# Tuning a nanobody against EutQ

The target is the ethanolamine utilization protein EutQ from Alphaproteobacteria.

Target sequence: MTSTEKTPPRVARFADLSFAPRFAYPEMCEVTEVAGLADRSELAGGFARFRAAEIPWQVRYDELILVLEGQFSVETPEGVLSAGPRDTIWLPAGTPVTYRAEDALVFYSLQPASWASAEGEA

Starting nanobody, numbered sequentially along the chain: QVQLQESGGGLVQAGGSLRLSCAASGSIVRLNNMGWYRQAPGKQRELVAVIIGDYTHYADSVKGRFTISRDNAKNTVYLQMDSLRPEDTAVYYCNAQPYDDPDVAYWGQGTQVTVSS

Folding the sequences together gives this model.
């Protein structure tokens, strides 16, 4: 049920954000979600910081990644997608990946924000 | 809770081979991936190999020498390690992640691999 009212428009100030470990690899990746399921949003977005990272995952959602700082790579069955600042990476749901970066900051957006809940109920 | 049990470690001379096994047991949890990490004394744990469905990924240092595979009937993942080098000496850990929570990982107790020159 998604008819409940969404949270009001706001600014997320980068300096005020608190990053938390992601992917069970706290030395390699930290994230801070700025909008998502808690807002009743259909999409989720936030920042991810990668440090000496080599992180396997399979996306359950459609994802766009904007690189803000450093160099960021995504290894996929189709090849390695390499990106620097202002480049974007598209990952369709179901793609198995390995995220790689020495030191990178990215903004990600994904849909649906409810991907973890839908997988449990499906 | 998923429990992971490694076996197959030991002492081997450089150029030799070992096959590690990791059996998953416990609560039924849909797993996204299984894989192998290693940690040498005083170093960070590093990814060695992972398998997700048919997709495999290897660290650059082991490509061409190590092969990860899976037996779904036995809920077991294997790491075939050929052409072993002294720098492969480490504790090897089996790892698994659940399908619906990327922030959770299950780890085995580890098995020592020692490669002598």
């Amino acid at each position: 049920m998604t008819s409940t009212e969404k949270t009001p428009p706001r600014v997320a100030r980068f300096a005020d954000l608190s990053f938390a470990p992601r992917f069970a690899y706290p030395e390699m990746c930290e994230v801070t979600e700025v909008a998502g399921l808690a807002d009743r949003s259909e999409l989720a977005g936030g920042f991810a910081r990668f440090r000496a990272a080599e992180i396997p995952w399979q996306v359950r959602y459609d994802e766009l990644i904007l690189v803000l700082e450093g160099q960021f790579s995504v290894e996929t069955p189709e090849g390695v997608l390499s990106a620097g600042p202002r480049d974007t990476i598209w990952l369709p749901a179901g793609t198995p990946v390995t995220y790689r970066a020495e030191d990178a900051l990215v903004f990600y957006s994904l849909q649906p924000a409810s991907w973890a809940s839908a997988e449990g109920e499906a | 809770q998923v429990q992971l049990q490694e076996s197959g470690g030991g002492l081997v001379q450089a150029g030799g081979s070992l096959r590690l096994s990791c059996a998953a047991s416990g609560s039924i949890v849909r797993l996204n991936n299984m894989g192998w990490y290693r940690q040498a004394p005083g170093k960070q744990r590093e990814l060695v190999a992972v398998i997700i469905g048919d997709y495999t990924h290897y660290a650059d240092s082991v490509k061409g020498r190590f092969t990860i595979s899976r037996d779904n009937a036995k809920n077991t993942v294997y790491l075939q390690m050929d052409s072993l080098r002294p720098e492969d000496t480490a504790v090897y850990y089996c790892n698994a992640q659940p399908y619906d929570d990327p922030d959770v990982a299950y780890w085995g107790q580890g098995t020592q691999v020692t490669v002598s020159s």

All structures here are computer models, and every binding outcome is a prediction drawn from them, not a measurement.

1. Would you expect Y58W to help the starting binder engage the target? Result: No, it is predicted to hinder engagement. The binder's Tyr58, in CDR2, only grazes target Glu54, and tryptophan finds no lasting partner. Meanwhile, binder Tyr55 loses contacts with target Val97 and Thr98, and binder Asn32 leaves target Trp57. The larger ring may unsettle its neighbours. The starting design remains the reference, the best so far.

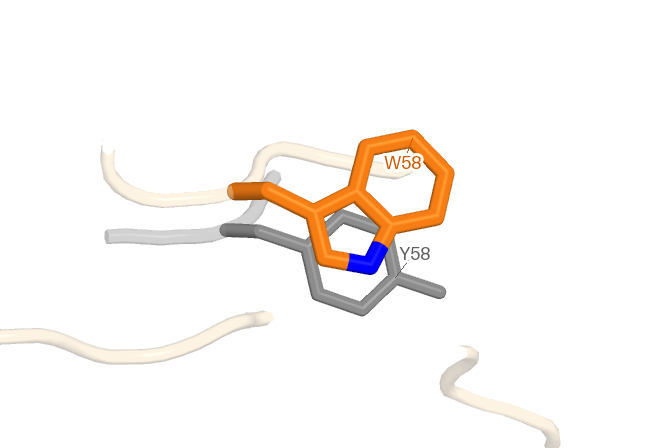
Y58W, with the old side chain in gray and the new one in orange; target residues, blue in these close-ups, are too distant to appear here. Each close-up shows one of several predicted models, with close polar atoms joined by dashes; the text counts only contacts that most of the models share.

2. If a variant with N33R, G53E and A105I were made, would it lose its grip? Result: Yes, the modelled grip loosens. On the binder, Arg33 packs against and hydrogen-bonds to target Tyr25, Glu53 bonds to target Gln58, and Ile105 rests on target Ala24. But binder Asn32 and Ile52 lose their packing on target Trp57 and Pro96, respectively. These losses may outweigh the gains, though no single change can be blamed. None is kept.

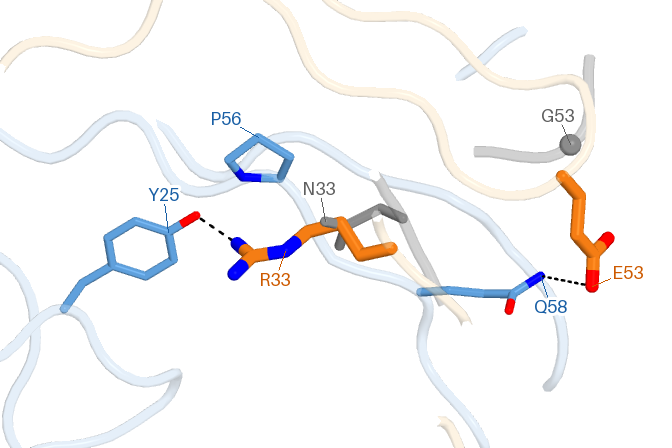
N33R and G53E, with target Tyr25, Pro56 and Gln58.

3. Would Y55M strengthen the binder's hold? Result: No, the predicted hold is far weaker. In CDR2, the binder's Tyr55 lies against target Thr76, Pro77, Pro96 and Val97 and hydrogen-bonds to Thr98. With methionine, no reliable complex emerges. A flexible chain probably cannot replace a broad ring that both covers this patch and offers a polar bond. Tyrosine stays.

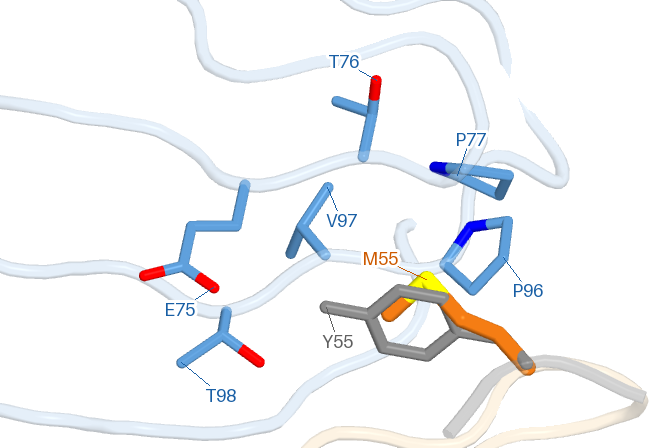
Y55M, with target Thr76, Pro77, Pro96, Val97 and Thr98.

4. Before D100E goes on the order sheet, does it hurt binding? Result: No, it is essentially neutral in the prediction. The binder's Asp100, in CDR3, just brushes target Trp115 and Ala116. The longer glutamate reaches target Glu119, adding packing but bringing two negative charges together, while binder Asn32 and Gln97 each lose a packing contact. These effects may be small or may cancel. The reference is unchanged.

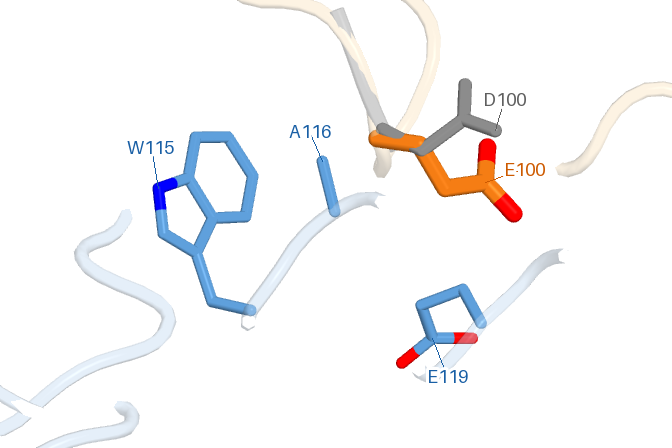
D100E, with target Trp115, Ala116 and Glu119.

5. Should a binder with Y55L, H57Y, Q97A and Y99I be a priority to make? Result: No, predicted binding falls sharply. The model cannot place it with confidence. Four hydrogen-bonding binder residues are replaced at once: Tyr55 (to target Thr98), His57 (to target Glu54 and Glu75), Gln97 (to target Tyr25) and Tyr99 (to target Arg60). Given trial 3, losing Tyr55 could be enough, so the other changes cannot be judged. All are dropped.

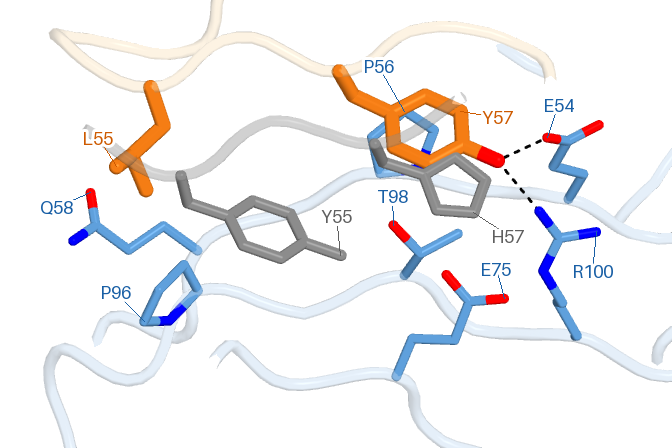
H57Y and Y55L, with target residues including Glu54, Glu75, Pro96 and Thr98.

6. Might Y58S make this a weaker binder? Result: Not weaker, just about equivalent in the model. Serine gives up the faint touch on target Glu54, and binder Tyr55 loses its packing on target Val97 while keeping its bond to Thr98. Together with trial 1, this suggests that binder position 58 contributes little directly and tolerates shrinking better than growing. The reference keeps Tyr58.

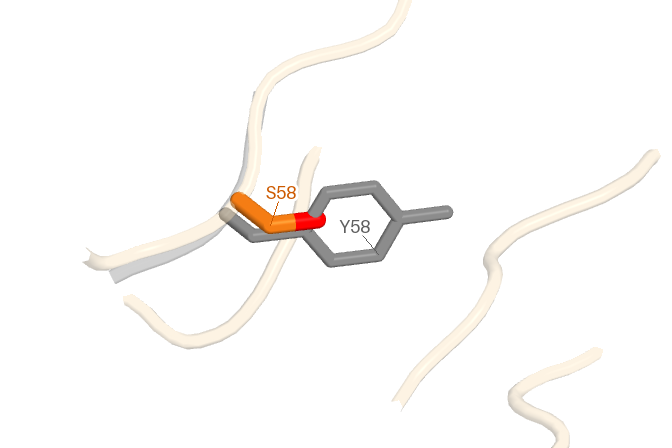
Y58S, with no target residue near enough to be drawn.

7. Would you expect N33Q to help the binder engage EutQ? Result: Yes, it is predicted to help. The binder's Asn33, in CDR1, hardly reaches target Pro56, whereas glutamine, one carbon longer, hydrogen-bonds to that residue's backbone. Binder Tyr55 also gains a bond to the backbone of target Thr98. The extra reach seems to outweigh lost contacts between binder Asn32, Gln97 and Tyr99 and target Trp57, Tyr25 and Arg60, respectively. This variant becomes the reference.

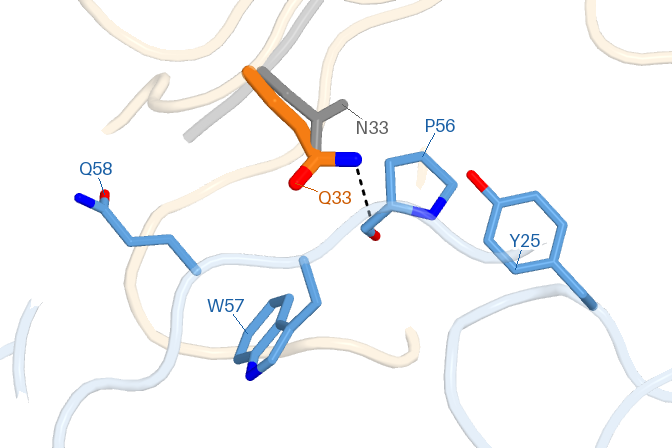
N33Q, with target Tyr25, Pro56, Trp57 and Gln58.

8. If the P102F variant were made, would its grip slip? Result: Yes, it is expected to loosen. The binder's Pro102, in CDR3, sits against target Arg22, Phe23, Trp57 and Trp115, and its backbone hydrogen-bonds to that of target Ala24. Phenylalanine touches the same four side chains but loses the backbone bond. In this version of the loop, the ring apparently adds too little to compensate. Proline stays in the reference.

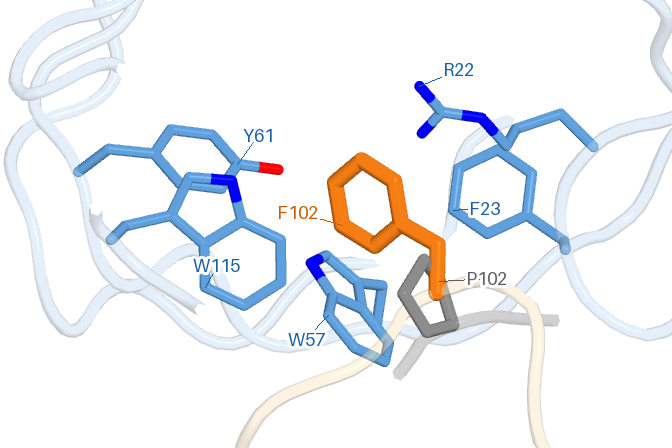
P102F, with target Arg22, Phe23, Trp57, Tyr61 and Trp115.

9. Would N32H, I52F, Y99L and D103M together strengthen binding? Result: No, the computed binding is much weaker. No trustworthy arrangement is found. In the reference, binder Ile52 fits against target Trp57, Gln58 and Pro96, while binder Asn32, Tyr99 and Asp103 hydrogen-bond to target Gln58, Arg60 and Phe23, respectively. Crowding at position 52 or lost polar contacts could be responsible, but the causes cannot be separated. The set is discarded.

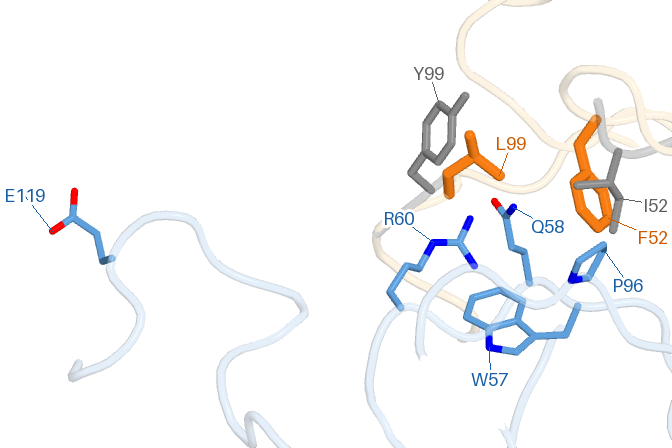
I52F and Y99L, with target Trp57, Gln58, Arg60, Pro96 and Glu119.

10. Before ordering L31I, G53E, Q97L and A105L together, do they hurt binding? Result: No, they are predicted to help. In CDR3, binder Leu97 packs on target Trp57 and binder Leu105 on target Ala24 and Tyr25, where the old residues made only glancing contact. Leucines plausibly suit these largely nonpolar surfaces. Binder Glu53 adds a hydrogen bond to target Gln58, while binder Ile31, like the leucine before it, has no steady partner. Elsewhere, binder Gln33 moves its bond from target Pro56 to Tyr25, binder Asn32 bonds to target Arg60, and binder Pro102 leaves target Arg22 and Phe23. G53E also appeared in the weaker variant of trial 2, so credit belongs to the group. All four enter the reference.

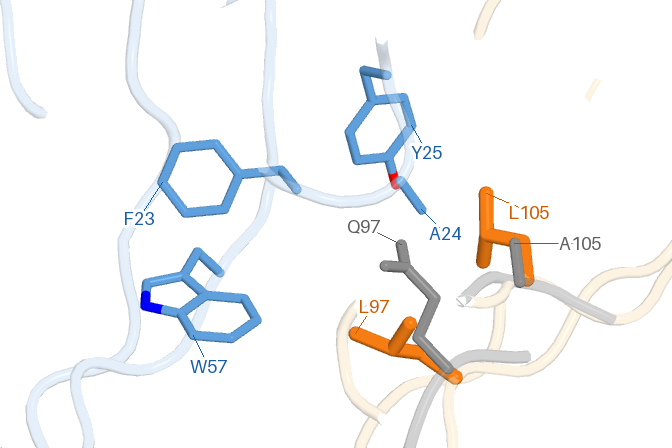
Q97L and A105L, with target Phe23, Ala24, Tyr25 and Trp57.

11. Should Y55P be prioritized for making? Result: No, modelled binding drops steeply. Binder Pro55 touches target Gln58 and Pro96, but gives up tyrosine's packing on Pro77 and Val97 and both bonds to Thr98. Binder Asn32 loses its bonds to target Gln58 and Arg60 too. New contacts, from binder His57 to target Pro56 and binder Tyr99 to target Glu119, seem a poor substitute for the tyrosine's reach and bonding. The reference stands.

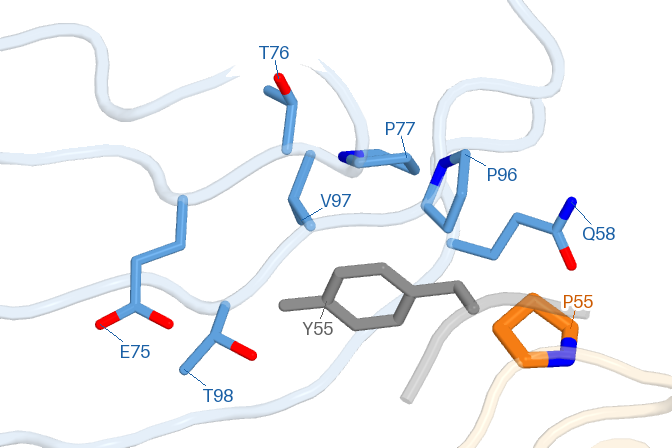
Y55P, with target residues including Gln58, Pro77, Pro96, Val97 and Thr98.

12. Might Q33W, Y55R, P102Y and V104D make this a weaker binder? Result: Yes, far weaker by prediction. The variant has no dependable docking position. It replaces binder Gln33, which bonds to target Tyr25, and binder Pro102, which rests on target Trp57 and Trp115, and it puts a charge where binder Val104 grazes target Ala24. Swapping Tyr55 for a charged, flexible arginine is a likely culprit, though it is not tested alone. Nothing carries forward.

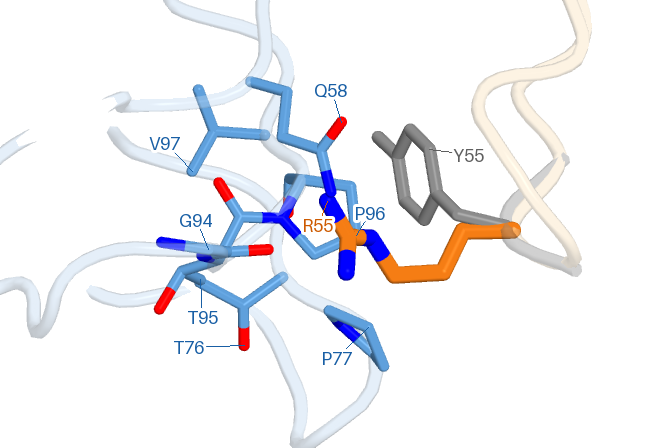
Y55R laid onto the earlier design's pose, with target residues including Thr76, Pro77, Pro96 and Val97.

13. Would you expect Y55V, D103N and L105M to improve engagement? Result: No, they are predicted to hinder it severely. The model settles on no convincing complex. Binder Asp103 had formed a salt bridge with target Arg22, and binder Leu105 had covered target Ala24 and Tyr25. Valine at position 55 is much shorter than tyrosine and has no hydroxyl, which may explain the drop whatever the other two changes do. The reference is retained.

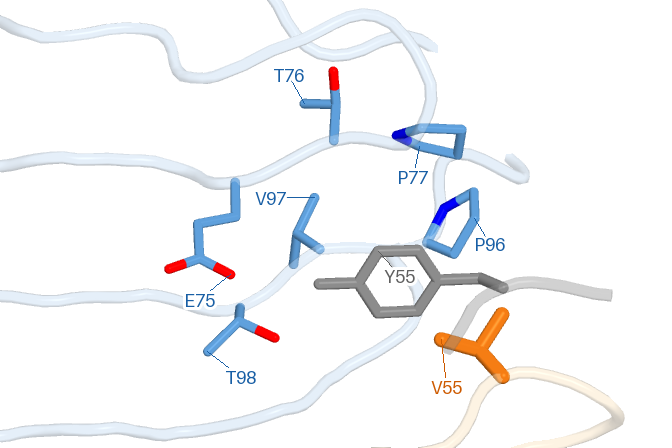
Y55V, with target Thr76, Pro77, Pro96, Val97 and Thr98.

14. If the D100K, P102W and D103N variant were made, would it lose its grip? Result: No, the predicted grip tightens. Binder Trp102 keeps proline's contacts with target Trp57 and Trp115 and adds Arg22 and Ala116. Unlike in trial 8, the proline being replaced has no steady backbone bond to give up. Binder Asn103 packs on target Phe23, forgoing aspartate's backbone bond there and its salt bridge with Arg22. Binder Lys100 only skims target Glu119, though it removes a like charge from that neighbourhood. The wider ring is a plausible contributor, but no change is isolated. All three join the reference.

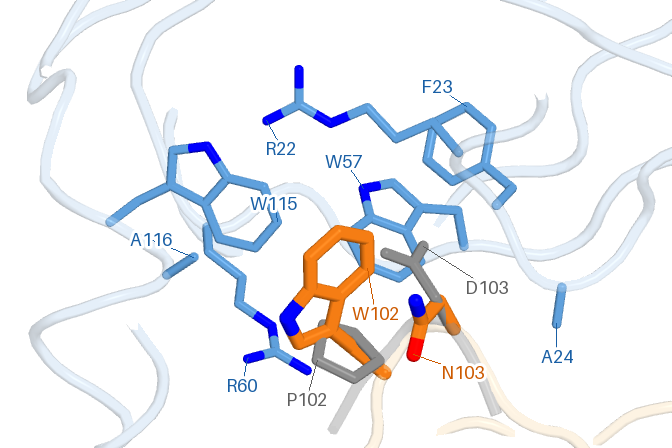
P102W and D103N, with target residues including Arg22, Phe23, Trp57, Trp115 and Ala116.

15. Would N32Y strengthen the binder's grip? Result: No, it greatly weakens the computed grip. The binder's Asn32, in CDR1, hydrogen-bonds to target Gln58. Tyrosine packs against Gln58 and Arg60 but makes no such bond. This polar spot seems to suit a compact amide better than a ring, although that one exchange does not fully explain so large a drop. Asparagine stays.

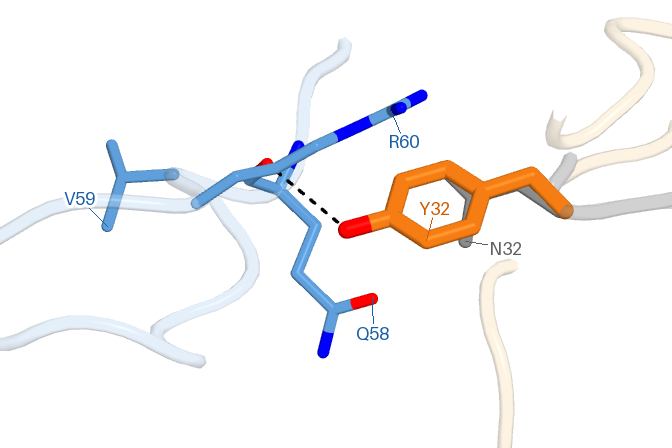
N32Y, with target Gln58, Val59 and Arg60.

16. Before Y55T, H57K and K100H are ordered together, do they hurt binding? Result: Yes, predicted binding suffers heavily. No credible bound structure appears. Binder Lys100 had little contact to lose, but binder His57 had hydrogen-bonded to target Glu54, Glu75 and Thr98. Lysine might look well matched to those acids, yet it cannot be judged with Tyr55 gone too. Threonine keeps a hydroxyl at position 55 but probably lacks the reach and surface. These changes are set aside.

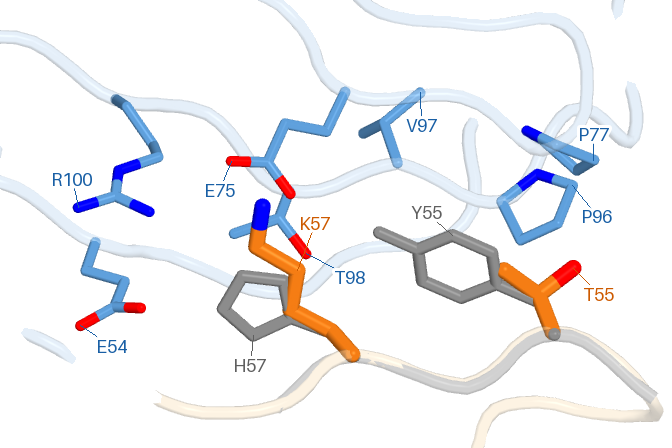
H57K and Y55T laid onto the earlier design's pose, with target residues including Glu54, Glu75, Pro96 and Thr98.

17. Should Y55V, L97V, Y99R and N103H together get priority? Result: No, expected binding falls a long way. The binder's placement is again uncertain. The changes shorten binder Leu97, which packs on target Trp57, put a positive charge at binder position 99 beside target Arg60, and replace binder Asn103 against target Phe23. Any could cost something, but the loss of Tyr55 fits every other variant at that position. The reference does not change.

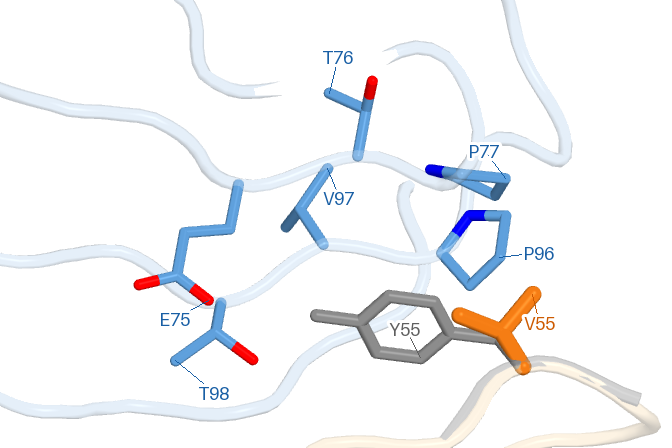
Y55V laid onto the earlier design's pose, with target Thr76, Pro77, Pro96, Val97 and Thr98.

The best design overall comes from trial 14 and carries L31I, N33Q, G53E, Q97L, D100K, P102W, D103N and A105L. It is predicted to bind far better than the starting nanobody, with a confidently modelled interface.

Final sequence: QVQLQESGGGLVQAGGSLRLSCAASGSIVRINQMGWYRQAPGKQRELVAVIIEDYTHYADSVKGRFTISRDNAKNTVYLQMDSLRPEDTAVYYCNALPYKDWNVLYWGQGTQVTVSS

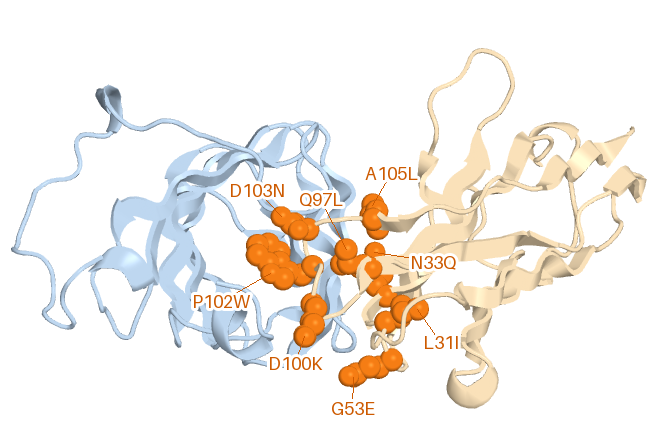
The final complex, with the target in pale blue, the binder in pale orange and the side chains that differ from the start as orange spheres.

So what does EutQ want from a binder? Above all, the predictions favor tyrosine at binder position 55, covering target Thr76, Pro77, Pro96 and Val97 and bonding to Thr98. Nearby, binder His57 bonds to target Glu54, Glu75 and Thr98, while binder Leu47, Val50 and Ile52 supply nonpolar packing across target Pro56, Trp57 and Pro96. None of those four is tested alone.

In CDR1, the predictions favor amides: asparagine at 32 for target Gln58, and glutamine at 33, within reach of target Pro56 or Tyr25. Binder Glu53 offers Gln58 a second bond. In CDR3, they favor leucines at 97 and 105 and tryptophan at 102 against the target's aromatic surface of Tyr25, Trp57 and Trp115, with Asn103 on target Phe23 and the backbone of Tyr99 bonding to target Arg60. The gains at 53 and in CDR3 come only in groups, and the salt bridge to target Arg22 appears dispensable in that company.

The predictions argue against replacing binder Tyr55, or installing tyrosine at 32 or tryptophan at 58. They also warn against adding bulk for its own sake, since phenylalanine alone at 102 finds no new partners and gives up a backbone bond.